# Editing a nanobody against a MoaF-like domain-containing protein

The target was a MoaF-like domain-containing protein from Pseudonocardiaceae.

Target sequence: MAAQLVGKTFAADLGPLQVRCTYESATRMTFVVTSGAGMTADGHTETVDVEIVEIRPQVYLVSWQEADGATVVHVEDLAASTLQSIVTLDGRLHRLTGTIKEI

Starting nanobody, numbered sequentially rather than by an antibody scheme: EVQLVESGGGLVQTGDSLRLSCAASGSSQGFLAVAWFRQAPGKQRELVARVSRGDGTEYADFAKVRFTISRDTAKQTVYLQMSSLRPEDTAVYYCAVLAGSNIYWGQGTQVTVSS

A model of the two together, with the target as the first chain:
Amino acid sequence: MAAQLVGKTFAADLGPLQVRCTYESATRMTFVVTSGAGMTADGHTETVDVEIVEIRPQVYLVSWQEADGATVVHVEDLAASTLQSIVTLDGRLHRLTGTIKEI
Amino acid sequence: EVQLVESGGGLVQTGDSLRLSCAASGSSQGFLAVAWFRQAPGKQRELVARVSRGDGTEYADFAKVRFTISRDTAKQTVYLQMSSLRPEDTAVYYCAVLAGSNIYWGQGTQVTVSS
Repeated sequence: MAAQLVGKTFAADLGPLQVRCTYESATRMTFVVTSGAGMTADGHTETVDVEIVEIRPQVYLVSWQEADGATVVHVEDLAASTLQSIVTLDGRLHRLTGTIKEI
Repeated sequence: EVQLVESGGGLVQTGDSLRLSCAASGSSQGFLAVAWFRQAPGKQRELVARVSRGDGTEYADFAKVRFTISRDTAKQTVYLQMSSLRPEDTAVYYCAVLAGSNIYWGQGTQVTVSS
């Protein structure tokens, strides 16, 4: 169940990209790009409809669609504080890795 | 590992146009963002133009009218079309891409605009 995510805010560090994710409910999440490292705009914010699947205790598969057509899948391992992020946009797959922690 | 090679720079006169190219190799995945930066002698590197997801295309104020960034995804090439060049545009121009969790930079191409 998604109880460990709902009502909480997480910092995702994906290298040049840094993002803050707030799970407003089991089906809604708002993210803010807190740093785009000069390559993307800081402050980009979007609220998305998410699907959250608990793979095992403290490990979540989270997926959503973004307004620009991107499909995003995160594997959020809260026990290890690791994040795998897969973004598909314009028929191209992008893989980002990093850390995630509650703030 | 992504490698970027800029080309198309050179010495031109005020009012001329140039097209800079940035050829990318060594990456099997696409780029989440592509950008051109420039650095004049004694100044900090500054954004010229970028194309990124979620934000589309952004230009520095000095570039909004005169420069156009574009990309050819099939050739993994990024372009900067520069027109109405001025002496103030004299700088080394750098291509940068965001691929995966890394930013990669080219070595730069010199653009010199004479009076």

None of these binders was made or assayed; all structures and binding effects are predictions.

## 1. Position 55

With serine in place of Asp55 in the binder's CDR2, the design ranked about level with the start, which remained the current lead. Aspartate had rested against target Ala41 and hydrogen-bonded to its backbone, whereas serine only grazed it. Those contacts apparently contributed little.

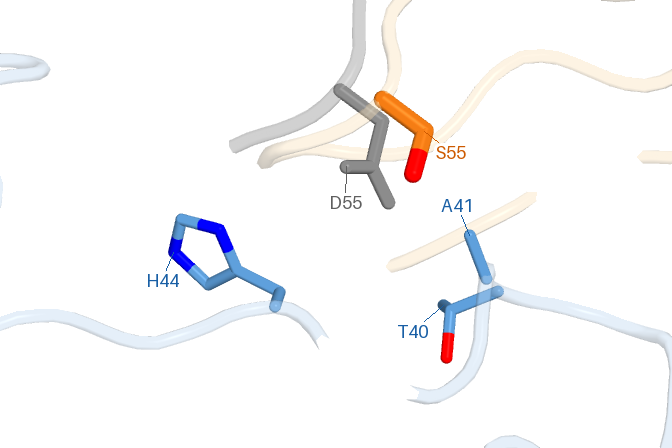
Serine (orange) in place of binder Asp55 (gray), with target Thr40, Ala41 and His44 in blue. These views use one predicted model apiece and draw its polar contacts as dashes; the text follows the consensus of the predictions, so the two can differ.

## 2. Position 32

Aspartate in place of Leu32 in CDR1 was computed to be strongly unfavorable and was dropped. Leucine had lain against target His94 and Leu96, and the variant could not be placed reliably on the target. Putting a charge against that largely nonpolar patch probably carried a heavy desolvation cost.

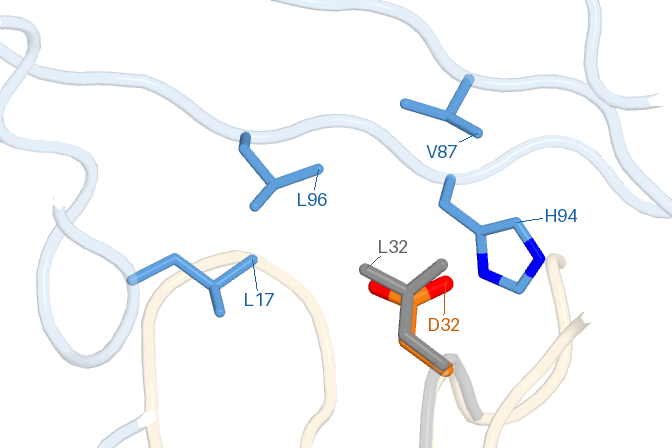
Aspartate in place of Leu32, overlaid on the earlier pose, with target Leu17, Val87, His94 and Leu96.

## 3. Positions 96 and 100

Two CDR3 edits, aspartate in place of Ala96 and alanine in place of Gly100, together ranked far lower, and neither was kept. Binder Ala96 had contacted target Met39, while Gly100 had only brushed target Arg95 and Leu96. No dependable pose emerged. A carboxylate beside the hydrophobic methionine seemed the likelier cause, although the edits were not separated.

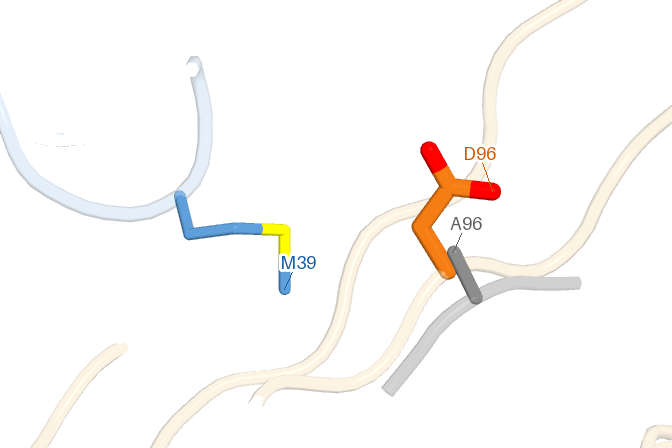
Aspartate in place of Ala96, with target Met39.

## 4. Positions 28 and 96

The design with asparagine in place of Ser28 in CDR1 and valine in place of Ala96 in CDR3 ranked lower and was set aside. Either residue at 28 scarcely reached target Arg92. Valine still met target Met39, but the binder's framework Phe37 lost its contact with that methionine. The branched side chain may have crowded the pocket, though the paired edits left this uncertain.

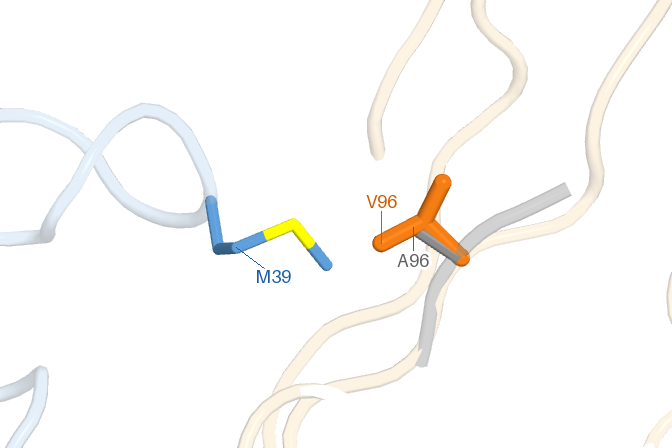
Valine in place of Ala96, with target Met39.

## 5. Position 35

Leucine in place of Ala35, at the end of CDR1, ranked far lower, so the starting design stayed the current lead. Alanine had been one of several binder residues surrounding target Met39, and with leucine the model found no convincing arrangement. The larger side chain plausibly occupied space that the methionine needed.

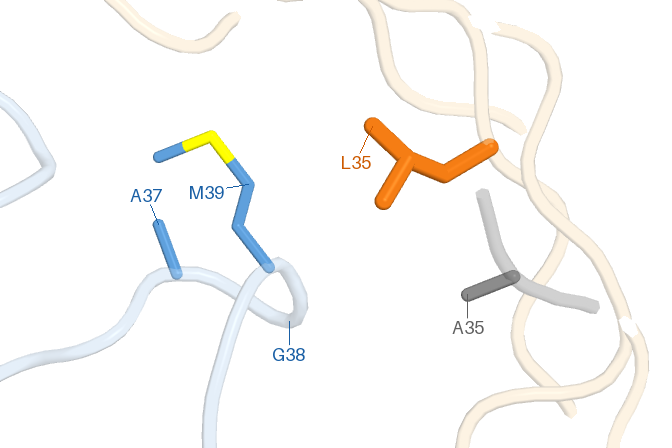
Leucine in place of Ala35, with target Ala37, Gly38 and Met39.

## 6. Positions 29 and 54

Aspartate in place of Gln29 in CDR1, together with asparagine in place of Gly54 in CDR2, was computed to be favorable, and this design became the current lead. Asp29 retained glutamine's hydrogen bond to the backbone of target Arg95, adding packing and a salt bridge with that arginine. Asn54 settled against target His44, where glycine had only skimmed His44 and Asp68. Charge pairing, fuller packing or both could have accounted for the gain.

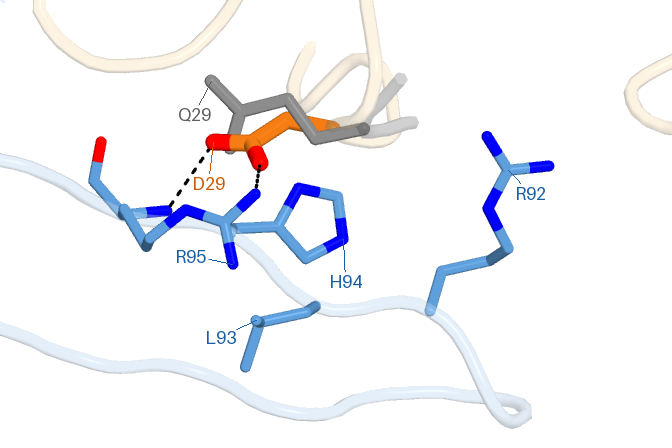
Aspartate in place of Gln29, with target Arg92, Leu93, His94 and Arg95.

## 7. Position 53

With asparagine in place of Arg53 in CDR2, the design ranked far below the current lead and was discarded. Arginine had formed salt bridges with target Glu66 and Asp68 and leaned on Leu89; the variant's placement was uncertain. Short, polar asparagine offered neither the charge nor the long aliphatic stem, and this design alone could not show which mattered.

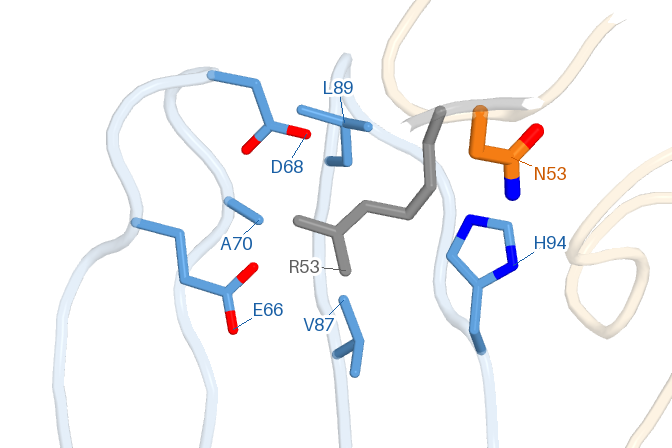
Asparagine in place of Arg53, overlaid on the earlier pose, with target Glu66, Asp68 and Leu89.

## 8. Position 29

Tyrosine in place of Asp29 in CDR1 ranked lower, and aspartate stayed. Tyrosine lay against target Leu93 and Arg95 but gave up both the salt bridge to Arg95 and the hydrogen bond to its backbone. Polar pairing appeared to be worth more here than extra aromatic surface.

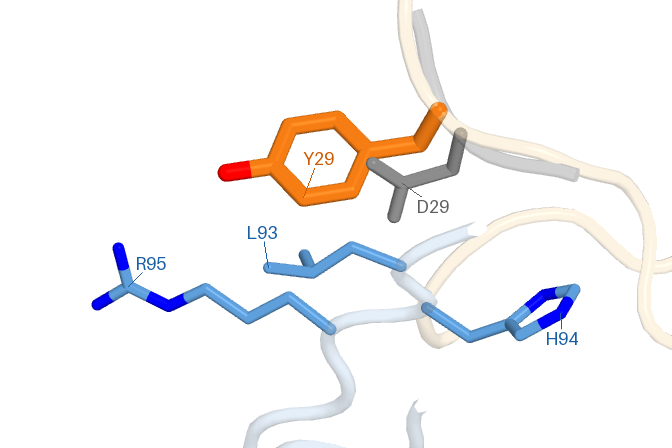
Tyrosine in place of Asp29, with target Leu93, His94 and Arg95.

## 9. Position 100

Histidine in place of Gly100 in CDR3 left the ranking essentially unchanged and was not adopted. Both residues made only glancing contact with target Arg95 and Leu96. Tolerance of so large a side chain supported the inference that Asp96 had been the main problem in design 3.

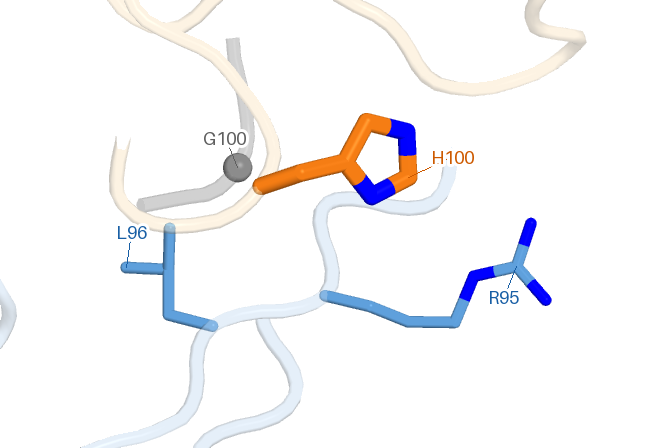
Histidine in place of Gly100, with target Arg95 and Leu96.

## 10. Position 98

Arginine in place of Leu98 in CDR3 was computed to be highly unfavorable, and the current lead stood. Leucine had nestled against target Pro16 and Met39, while the variant yielded no trustworthy complex. These nonpolar neighbors presumably offered a long, charged side chain neither room nor a partner.

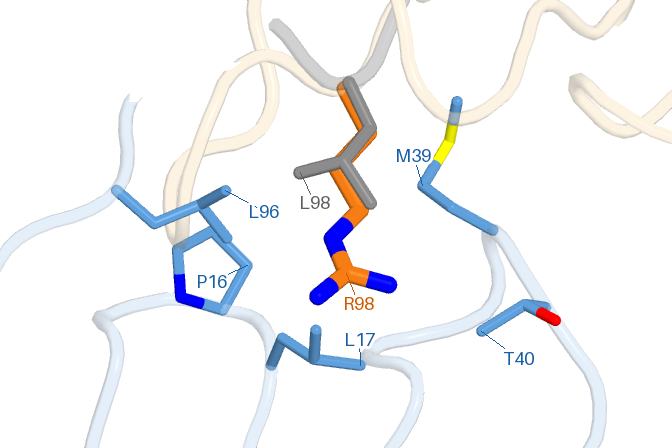
Arginine in place of Leu98, overlaid on the earlier pose, with target Pro16, Leu17 and Met39.

## 11. Position 50

The design with threonine in place of Arg50 in CDR2 ranked far lower and was dropped. Arginine had hydrogen-bonded to the backbone of target Gly38 and stretched along Met39 and Thr40. Threonine bonded to the backbone of target Ala37 instead, and the binder sat in a different pose. Arginine's reach probably helped hold the nanobody in register with this loop.

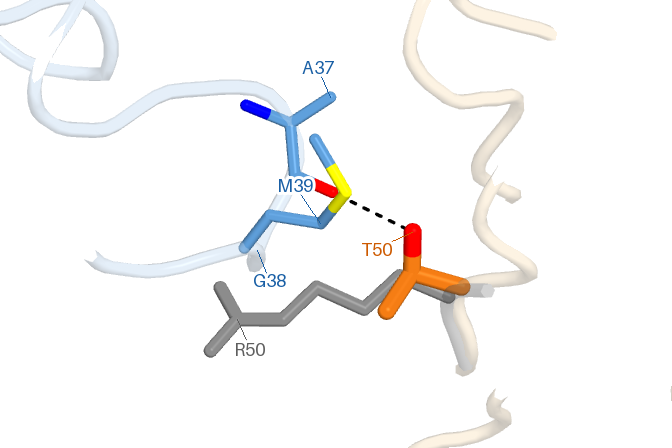
Threonine in place of Arg50, with the old binder overlaid on the new pose beside target Ala37, Gly38 and Met39.

## 12. Position 53

Isoleucine in place of Arg53 in CDR2 ranked higher and was carried into the current lead. The salt bridges to target Glu66 and Asp68 disappeared, while packing against Leu89 remained. Read alongside the asparagine of design 7, this suggested that the position chiefly needed nonpolar contact. Salt bridges can return little once the cost of stripping water from their charges is paid.

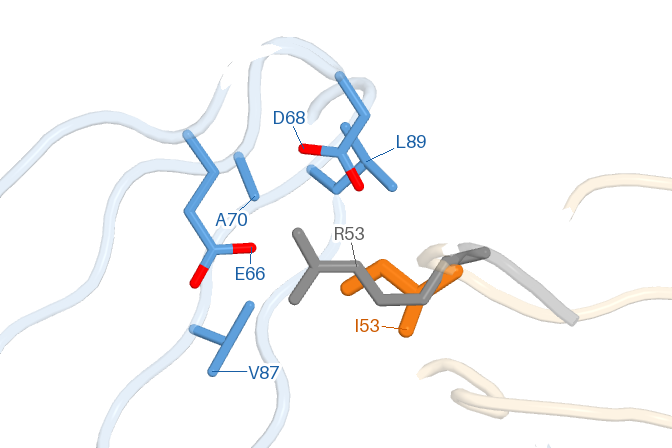
Isoleucine in place of Arg53, with target Glu66, Asp68, Val87 and Leu89.

## 13. Position 101

Asparagine in place of Ser101 in CDR3 was computed to be favorable, making this design the current lead. It preserved serine's hydrogen bonds to the backbones of target Leu14 and Thr97, added another hydrogen bond to Thr97, and fitted against Leu96 and Thr97. The longer amide seemed to fill the site better without sacrificing the existing bonds.

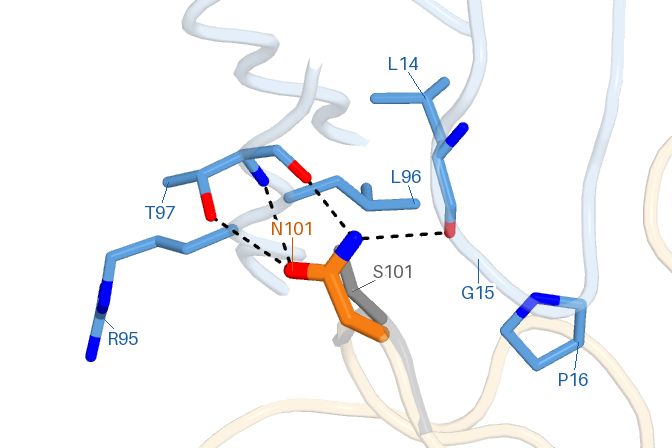
Asparagine in place of Ser101, with target Leu14, Leu96 and Thr97.

## 14. Position 101

With aspartate in place of Asn101, the design ranked lower, so asparagine was retained. The hydrogen bonds and packing at this CDR3 position gave way to faint contact with target Leu14, Gly15, Pro16 and Thr97. The backbone of binder Gly30 also lost its hydrogen bond to target His94. Aspartate resembles asparagine in shape, but its charged side chain cannot donate hydrogen bonds as serine and asparagine can, which likely explained the difference.

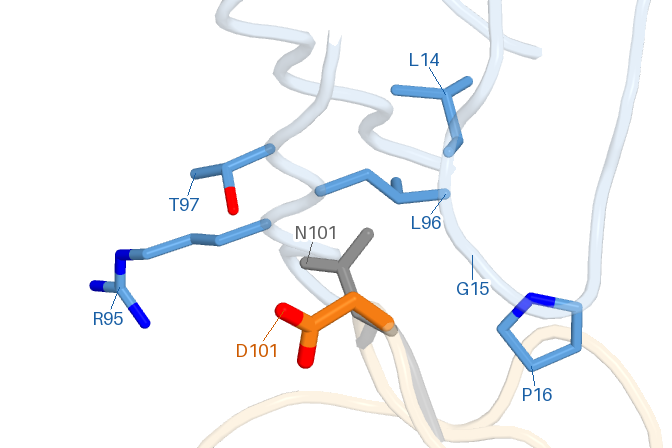
Aspartate in place of Asn101, with target Leu14, Gly15, Pro16 and Thr97.

## 15. Position 54

Aspartate in place of Asn54 in CDR2 was computed to be unfavorable and was not kept. Contact with target His44 survived, but the hydrogen bond from this residue's backbone to target Asp68 was lost, and the new charge lay near target Glu46, Glu66 and Asp68. Repulsion probably outweighed the packing gained elsewhere, between binder Ile53 and target His94 and between binder Asp55 and target His44.

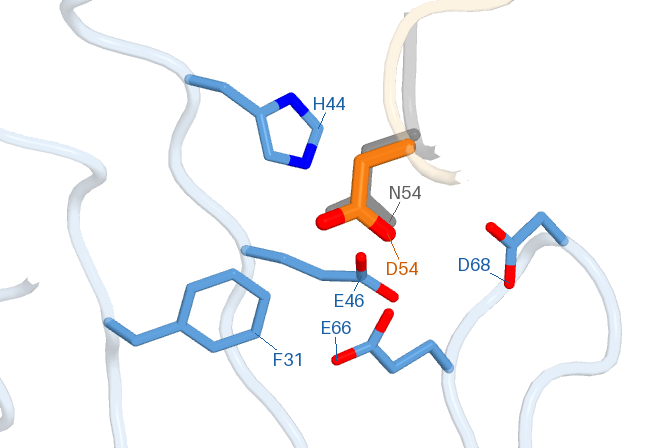
Aspartate in place of Asn54, with target His44, Glu46, Glu66 and Asp68.

## 16. Position 55

Phenylalanine in place of Asp55 in CDR2 ranked far below the current lead and was rejected. The ring covered target Thr40, Ala41 and His44, without aspartate's hydrogen bond to the Ala41 backbone. Binder Asn54 gained a hydrogen bond to target Glu66, but binder Arg50 lost its packing against target Met39. Because serine had given up the Ala41 bond harmlessly, disturbance of neighboring residues by the bulky ring was the more plausible explanation.

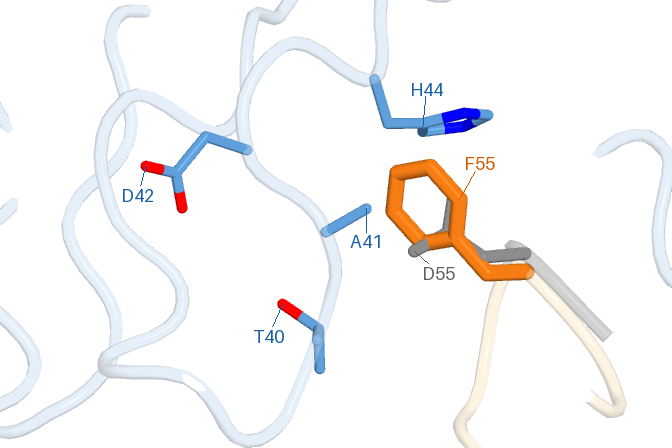
Phenylalanine in place of Asp55, with target Thr40, Ala41, Asp42 and His44.

## 17. Positions 31 and 98

Combining serine in place of Phe31 in CDR1 with tyrosine in place of Leu98 in CDR3 gave a design that ranked far lower, and both edits were dropped. Phe31 had made only marginal contact with target His94, whereas Leu98 had sat against target Pro16 and Met39. No reliable binding mode was found. Given design 10, crowding at 98 was a reasonable suspect, though Phe31 might also have supported its own loop.

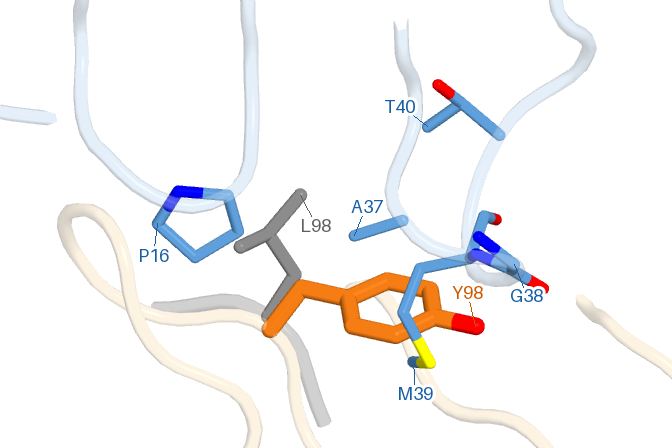
Tyrosine in place of Leu98, overlaid on the earlier pose, with target Pro16, Gly38 and Met39.

## 18. Position 50

Glycine in place of Arg50 in CDR2 was computed to be strongly unfavorable, leaving the current lead unchanged. Arginine's contacts with target Gly38, Met39 and Thr40 dwindled to a slight touch on Met39. Binder Asp29, Asn54 and Asp55 also lost their hydrogen bonds to target Arg95, Asp68 and Ala41, respectively. New packing of binder Ile53 against target His94, and of binder Glu58 against target Thr40 and Ala41, did not compensate. As with threonine, removing arginine appeared to unsettle the wider interface.

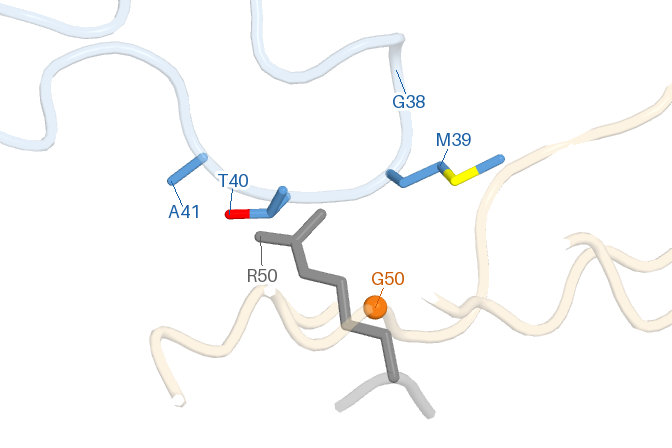
Glycine in place of Arg50, with target Gly38, Met39, Thr40 and Ala41.

## The final design

Design 13 was the best overall and ranked far higher than the start, with a confidently predicted interface. It carried aspartate in place of Gln29, isoleucine in place of Arg53, asparagine in place of Gly54 and asparagine in place of Ser101.

Final sequence: EVQLVESGGGLVQTGDSLRLSCAASGSSDGFLAVAWFRQAPGKQRELVARVSINDGTEYADFAKVRFTISRDTAKQTVYLQMSSLRPEDTAVYYCAVLAGNNIYWGQGTQVTVSS

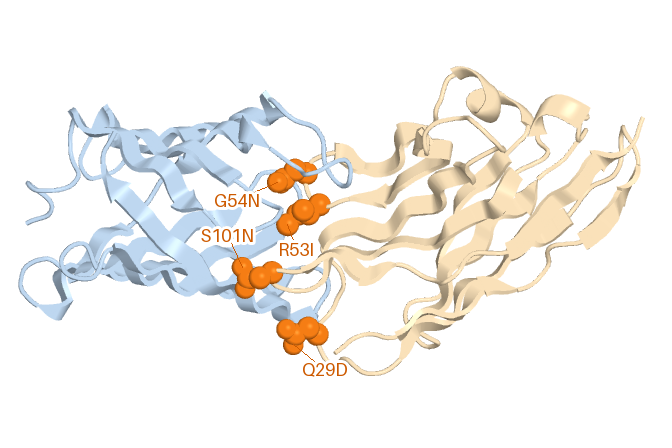
The final complex, with the target in pale blue, the binder in pale orange and the side chains that differ from the start as orange spheres.

## What the predictions favored

The predictions favored a close-fitting nonpolar pocket around target Met39, built from binder Ala33, Ala35, Phe37, Ala96, Leu98 and Ile103, with the last two also covering target Pro16. Alanine was preferred at 35 and probably at 96, and leucine at 98. Beside the pocket, binder Arg50 appeared to anchor the target loop from Gly38 to Thr40.

On the target's strands, the preference was for hydrophobic side chains at binder 32, against His94 and Leu96, and at binder 53, against Leu89. The favored polar residues matched their surroundings: an acid at 29 for target Arg95, a neutral residue at 54 beside target His44 and Asp68, and a hydrogen-bond donor, preferably asparagine, at 101 for target Leu14 and Thr97.

For predicted binding, the choices to avoid in the binder were charge at 32, 98 and probably 96, acids at 54 and 101, added bulk at 35 and 55, tyrosine at 29, a short polar residue at 53, and shortening Arg50. Serine at 55 and histidine at 100 were tolerated but brought no computed gain.